User: The target is an archosaur pancreatic secretory trypsin inhibitor-like protein: MKATVLFLLLSLALCCYQGNAETGGAAGRGTEATCGNYNLRKGCTKIFDPICGTDNLLYGNECLLCFQNLQRNTNVRIKNRGMC

My starting nanobody is: QVQLVESGGRLVQTGGSLRLSCAASGDTDSIDAMGWFRQAPGKEREFVAAIDLSRGRTYYADSVAGRFTISRDNAKNTVALQMNSLKPEDTAIYYCAAYRFDIWTPTLPYWGQGTQVTVSS

Backbone model:
């Protein structure tokens, strides 16, 4: 895992808790994913627990959304948990 | 690659029932979920129902909950959509979708060709 990603994951543990409390952002922006719970260098499980992103794309689970944000340098958030 | 073939779309009357089927072929061992979307003329394609092929958990759009049931036939990588209490608003082309998780690339669905459902007044 890159040192930068590890630092962000550690701070995200605190920020993701705050992010859950900060879900009052603009209605179309969604909720920040809790990415600190995942070891993204190891990859994601294949458990299907769908997330609809604010980009209106389906992610198979929250880990995959986090992984894709890291890989693509994007900030897709959770529009809703479940199918789009 | 994965191929999806829908069948079962036809004309039915309001209040009627219809069963759609979608068969997957090709590289089907890696399909993680399958579902149905629909598109009425002049509208965006919208989600209808989905099923997790490993655990069997189902998902429904609010507009069809309680009326539609998605199910799977494990032996053939086939999913079905049982559509009851049909309304004219259910008129659309129904598309089968299949999802494969790839932990290194974005999850993109495979789509079928669509099957027309028409619900008359």

What is the site like?

Model: It spans target loop residues including Lys46, Ile47, Phe48 and Met83, a strand containing Leu58, and a helix bearing Leu64, Phe67, Gln68, Gln71 and Arg72. All structures and outcomes here are computed rather than measured, so real binding may differ. Numbering is sequential along each chain, and mutations always refer to the binder.

User: I need a binder at least as good as the start. Does p.Tyr59Gly with p.Asp102Glu, p.Thr105Ile and p.Pro106Ile clear that bar?

Model: No, it is predicted to fall short. Neither design is placed reliably on the target, so contacts cannot explain these CDR2 and CDR3 changes. The start remains the working design.

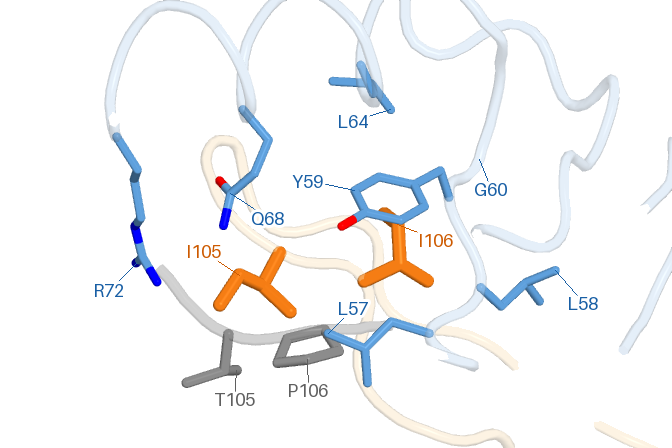
Mutations p.Pro106Ile and p.Thr105Ile near target Leu58 and Gln68, with the old binder overlaid on the new pose, old side chains gray, new ones orange and target residues blue. Each close-up shows one of several predicted models, with close polar atoms joined by dashes; only those that persist from model to model count as bonds in the text.

User: Estimate whether p.Ile103Val improves, impairs or maintains binding.

Model: It likely maintains predicted binding. Trimming one carbon from this CDR3 side chain leaves the pose unresolved, and Ile103 stays.

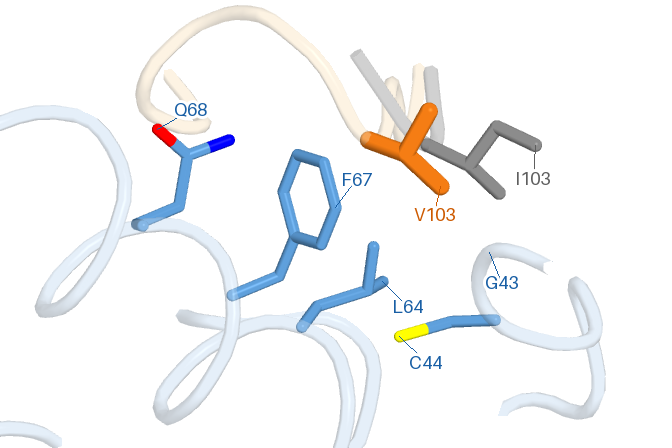
Mutation p.Ile103Val near target Leu64, Phe67 and Gln68.

User: Does the p.Phe101Met variant hold onto the target as well as before?

Model: Yes, and even better in the model, so it becomes the working design. A credible pose emerges, with CDR3 Met101 lying against target Lys46, Ile47, Phe48 and Gly60 and hydrogen-bonding through its backbone to that lysine. A flexible hydrophobic side chain may settle more easily than a ring in this particular sequence background.

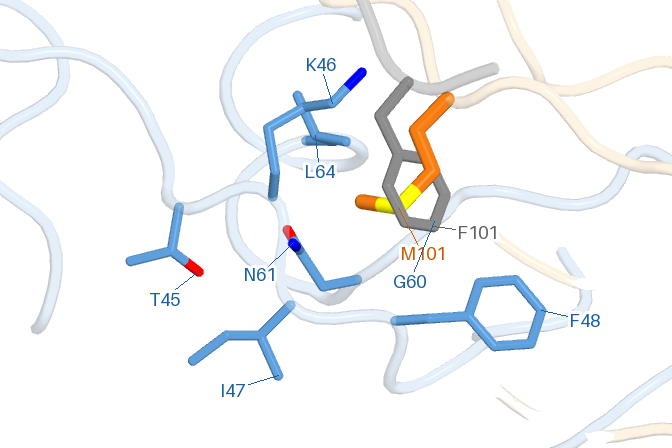
Mutation p.Phe101Met near target Lys46, Ile47 and Phe48.

User: Does p.Asp52Tyr with p.Trp104Phe compromise binding?

Model: Yes, severely, according to the prediction. In the working design, CDR2 Asp52 touches target Phe48, while CDR3 Trp104 rests on target Phe67 and Gln71. The variant has no dependable pose. Crowding at 52 or a smaller ring at 104 could be responsible.

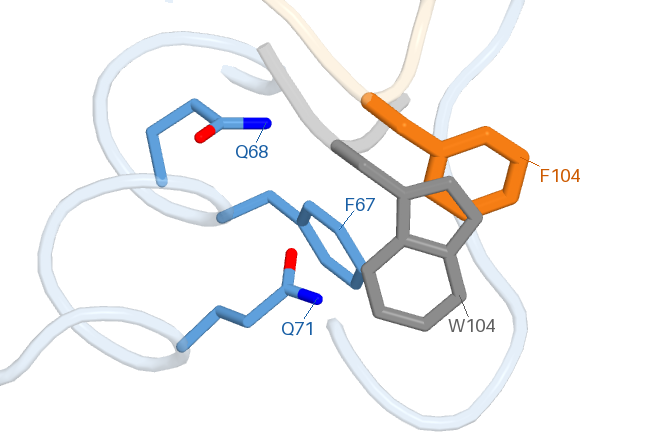
Mutation p.Trp104Phe near target Phe67 and Gln71.

User: Is combining p.Tyr99Leu, p.Asp102Asn, p.Pro106Lys and p.Thr107Ser a gain in affinity?

Model: No, predicted affinity falls. Beforehand, binder Tyr99 meets target Leu58 and Met83, binder Pro106 meets target Leu57 and Tyr59, and the backbones of binder Asp102 and Thr107 bond to target Gln68 and Leu58, respectively. With all four CDR3 residues changed, the placement becomes uncertain, and none can be singled out.

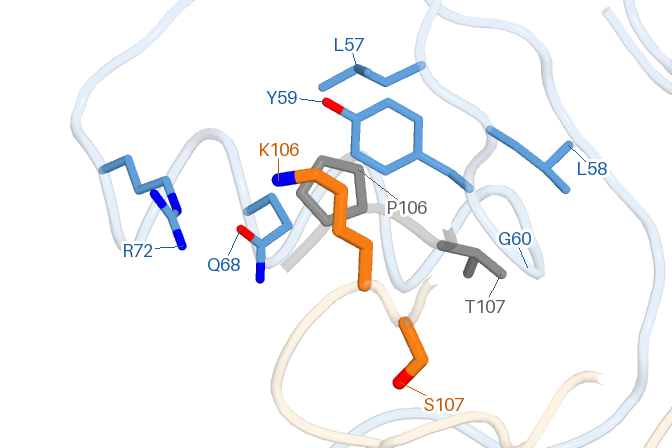
Mutations p.Pro106Lys and p.Thr107Ser near target Leu57, Leu58 and Tyr59.

User: Does a variant with p.Arg55Ile, p.Ile103Ala, p.Trp104Gln and p.Thr107Glu at least match the working design?

Model: No, it is predicted to fall far short. The working design sets CDR2 Arg55 against target Ile47, and binder Ile103 and Trp104 against target Phe67. The variant loses any clear pose, perhaps because it strips hydrophobic cover from the helix and brings a charge beside the strand.

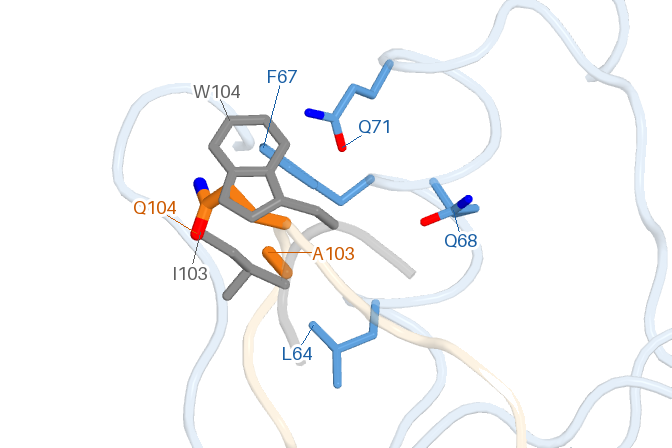
Mutations p.Ile103Ala and p.Trp104Gln near target Leu64, Phe67 and Gln71.

User: What is your estimate for p.Tyr99Met with p.Pro109Phe?

Model: Binding is expected to improve greatly, and both are carried forward. In CDR3, Pro109 has no lasting contact, whereas Phe109 reaches target Leu58. Binder Met99 gives up the tyrosine's contact with that leucine but still touches target Met83, and binder Thr107 gains a hydrogen bond to the target Leu58 backbone. Together, the mutations may seat the loop better along the strand.

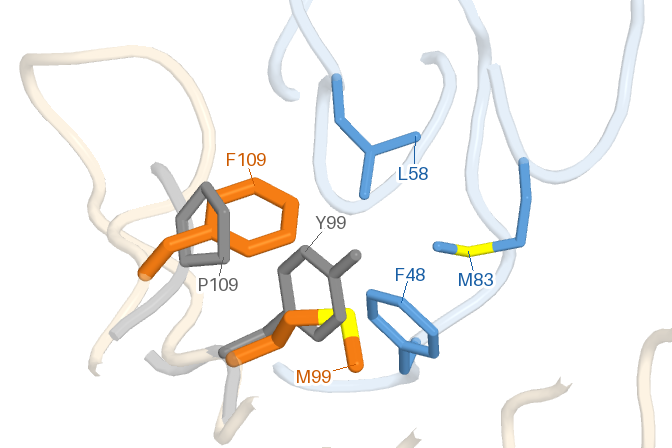
Mutations p.Tyr99Met and p.Pro109Phe near target Phe48, Leu58 and Met83.

User: With p.Ser30Asn, p.Asp32Tyr, p.Asp52Ser and p.Tyr59Ile, does the binder hold on as well?

Model: No, its modelled hold is much weaker. In the working design, CDR1 Ser30 grazes target Lys46 and CDR1 Asp32 forms a salt bridge with it. Binder Asp52 touches target Phe48, and binder Tyr59 covers target Pro50 and Met83. No reliable pose survives, possibly because several supports change at once.

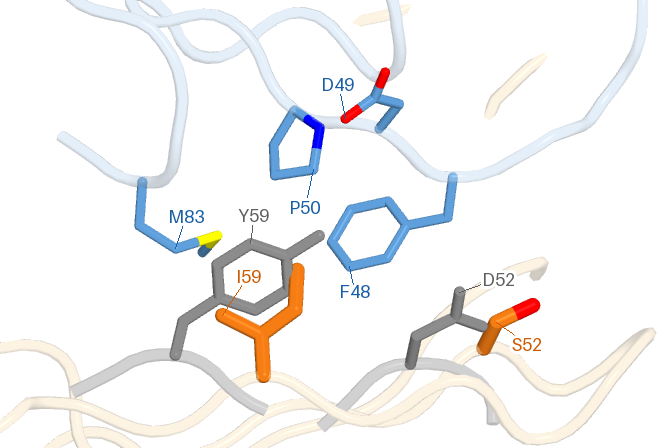
Mutations p.Tyr59Ile and p.Asp52Ser near target Phe48, Pro50 and Met83.

User: Does p.Ile103Leu with p.Thr105Ser compromise binding?

Model: No, the prediction is about level, so the working design stands. Both CDR3 positions keep their backbone bonds to target Gln68, and leucine meets target Phe67 as isoleucine does. Elsewhere, binder Tyr59 gains contact with target Phe48, while binder Met99 leaves target Met83.

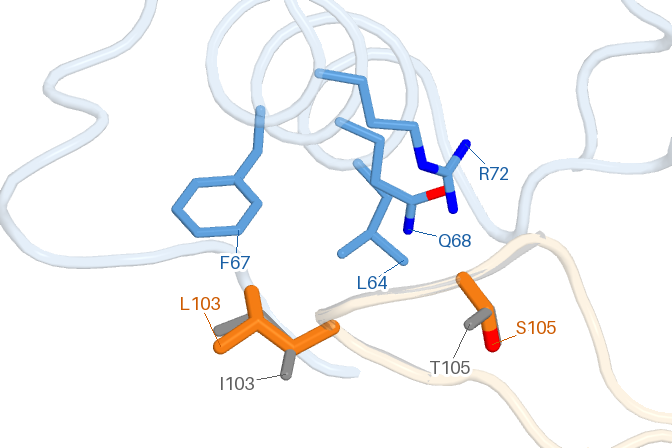
Mutations p.Ile103Leu and p.Thr105Ser near target Phe67 and Gln68.

User: Is p.Ile103Leu with p.Thr105Val a gain in affinity?

Model: Yes, predicted affinity improves, and the working design takes both. The contacts kept, gained and lost match the previous variant's, so they do not explain the advantage. Only valine versus serine at 105 separates the two, suggesting that a small, branched, nonpolar side chain suits this spot beside the helix, at least alongside binder Leu103.

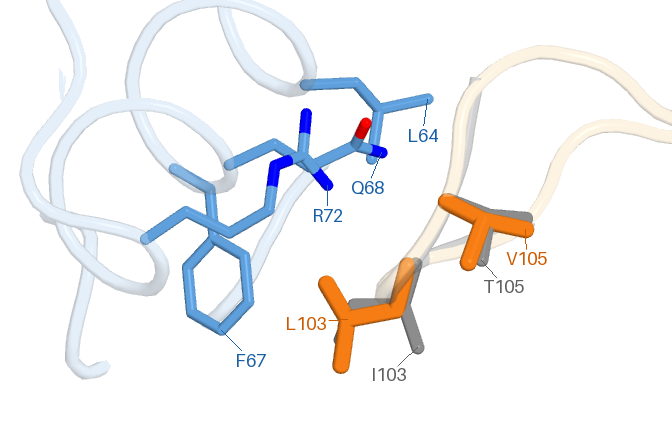
Mutations p.Ile103Leu and p.Thr105Val near target Leu64, Phe67 and Gln68.

User: I need to match this working design. Does p.Thr107Phe clear that bar?

Model: No, it misses by a wide predicted margin. CDR3 Thr107 pairs backbone to backbone with target Leu58 and also hydrogen-bonds to the main chain of target Leu58 and Gly60. With phenylalanine, the binder cannot be placed reliably, plausibly because the hydroxyl is gone and the ring crowds the strand.

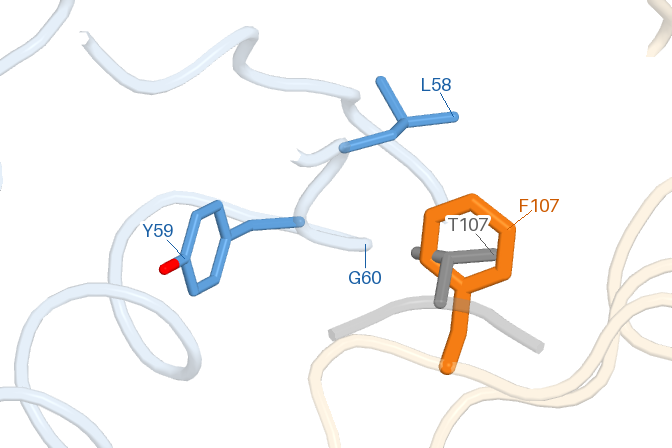
Mutation p.Thr107Phe near target Leu58, Tyr59 and Gly60.

User: Estimate the effect of p.Asp52Ser, p.Arg100Val, p.Met101Phe and p.Trp104Tyr together.

Model: They are expected to improve binding, and all four are kept. Binder Ser52 still touches target Phe48, binder Tyr104 preserves tryptophan's helix contacts, and position 100 has no stable contact either way. The restored binder Phe101 retains target Lys46, Phe48, Gly60 and Leu64 but loses Ile47 and Asn61, so methionine is not essential.

Binder Tyr59 gains a bond to the target Phe48 backbone, and binder Ala50 shifts from target Met83 to Phe48. Salt bridges from binder Asp32 and Arg57 to target Lys46 and Asp49 disappear. A closer fit around target Phe48 may compensate, but no single mutation earns the credit.

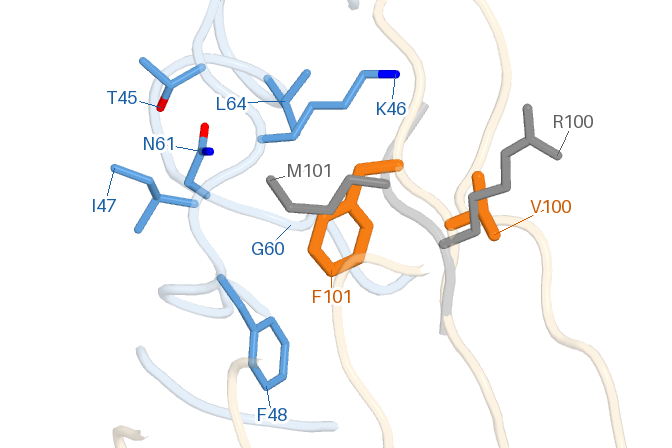
Mutations p.Met101Phe and p.Arg100Val near target Lys46, Phe48 and Leu64.

User: Does the variant with p.Ile51Val and p.Tyr104Arg hold on as well?

Model: No, it is predicted to hold less well. CDR2 position 51 only brushes target Phe48 in either form. Binder Arg104 keeps the backbone bond to target Arg72 but loses the ring's packing against target Phe67 and Gln71. That loss may be the cause, despite binder Asp32 regaining its salt bridge.

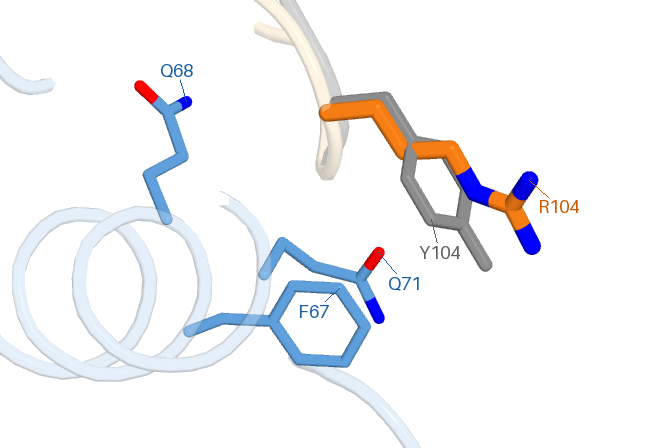
Mutation p.Tyr104Arg near target Phe67 and Gln71.

User: Does p.Ala33Gly with p.Arg55His compromise binding?

Model: Yes, computed binding drops sharply. Without its methyl group, CDR1 position 33 scarcely reaches target Phe48, while binder His55 still meets target Ile47. Binder Asp32 shifts from target Lys46 to Ile47 and Phe48, and binder Tyr59 and Phe101 lose their hydrogen bonds to that loop. The pair seems to unsettle its neighbors.

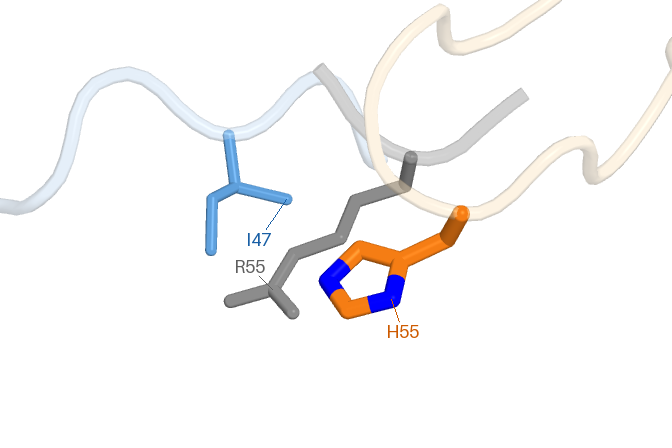
Mutation p.Arg55His near target Ile47.

User: Is p.Ala50Lys with p.Pro106Glu a gain in affinity?

Model: No, predicted affinity is far lower. In the working design, binder Ala50 sits against target Phe48 and binder Pro106 against target Arg72. The variant has no trustworthy pose. Lysine may be too long and charged for its spot, and losing proline may loosen CDR3.

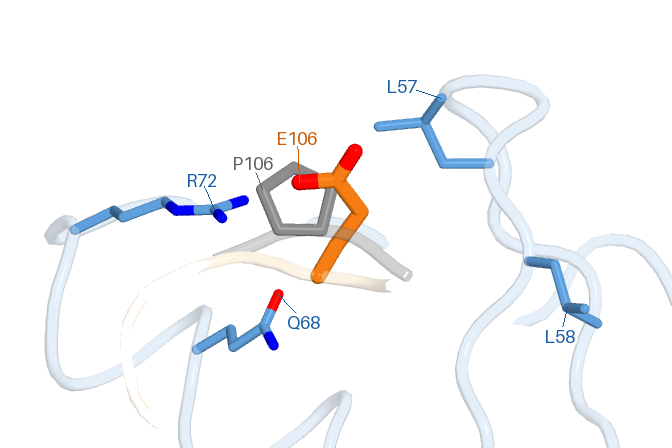
Mutation p.Pro106Glu near target Leu57 and Arg72, with the variant overlaid on the earlier pose.

User: Is p.Ala50Gly with p.Arg57Lys at least as good as the working design?

Model: Yes, it roughly matches it in the prediction, though neither mutation is kept. In CDR2, Gly50 only skims target Phe48, and Lys57 loses arginine's faint contact with target Asp49. New packing of binder Phe37 on target Met83 and binder Met99 on target Phe48 may offset this.

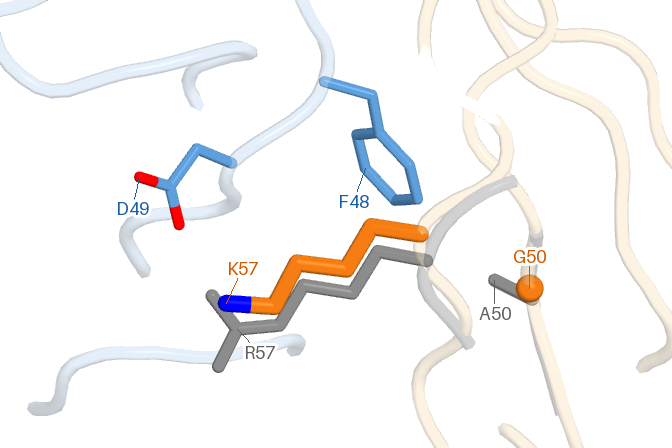
Mutations p.Ala50Gly and p.Arg57Lys near target Phe48 and Asp49.

User: Which design comes out best overall?

Model: The current working design, with a confidently modelled interface and far better predicted binding than the start: QVQLVESGGRLVQTGGSLRLSCAASGDTDSIDAMGWFRQAPGKEREFVAAISLSRGRTYYADSVAGRFTISRDNAKNTVALQMNSLKPEDTAIYYCAAMVFDLYVPTLFYWGQGTQVTVSS

It carries p.Asp52Ser, p.Tyr99Met, p.Arg100Val, p.Ile103Leu, p.Trp104Tyr, p.Thr105Val and p.Pro109Phe.

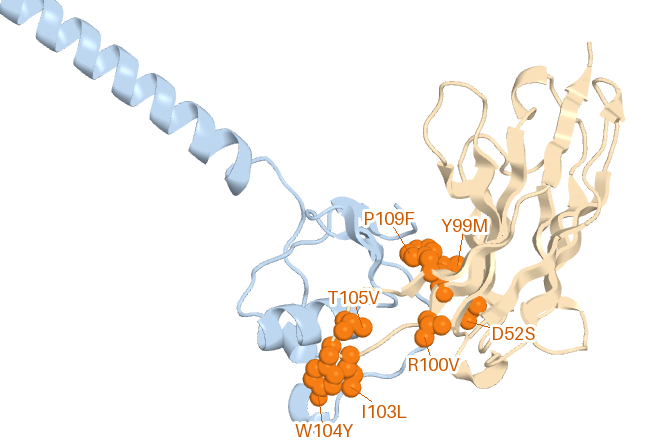
The final complex, with the target pale blue, the binder pale orange and side chains that differ from the start as orange spheres.

User: What does this target want from a binder?

Model: The predictions favor a largely hydrophobic CDR3 whose backbone bonds to target Lys46, Gln68 and Arg72. In the binder, that means phenylalanine or methionine at 101, depending on background, an aliphatic residue at 103 and tyrosine or tryptophan at 104 against target Phe67, and valine at 105. Binder Thr107 and Phe109 supply hydrogen bonding and packing at target Leu58. Around target Phe48, the favored arrangement is small binder residues at 33, 50 and 52, with tyrosine at 59.

The clearest thing to avoid is a bulky ring at 107. Charges at 50, 104 or 106 and glycine at 33 also look unfavorable, though each appears only alongside other mutations. Close packing and backbone hydrogen bonds seem to matter more to predicted binding than preserving salt bridges.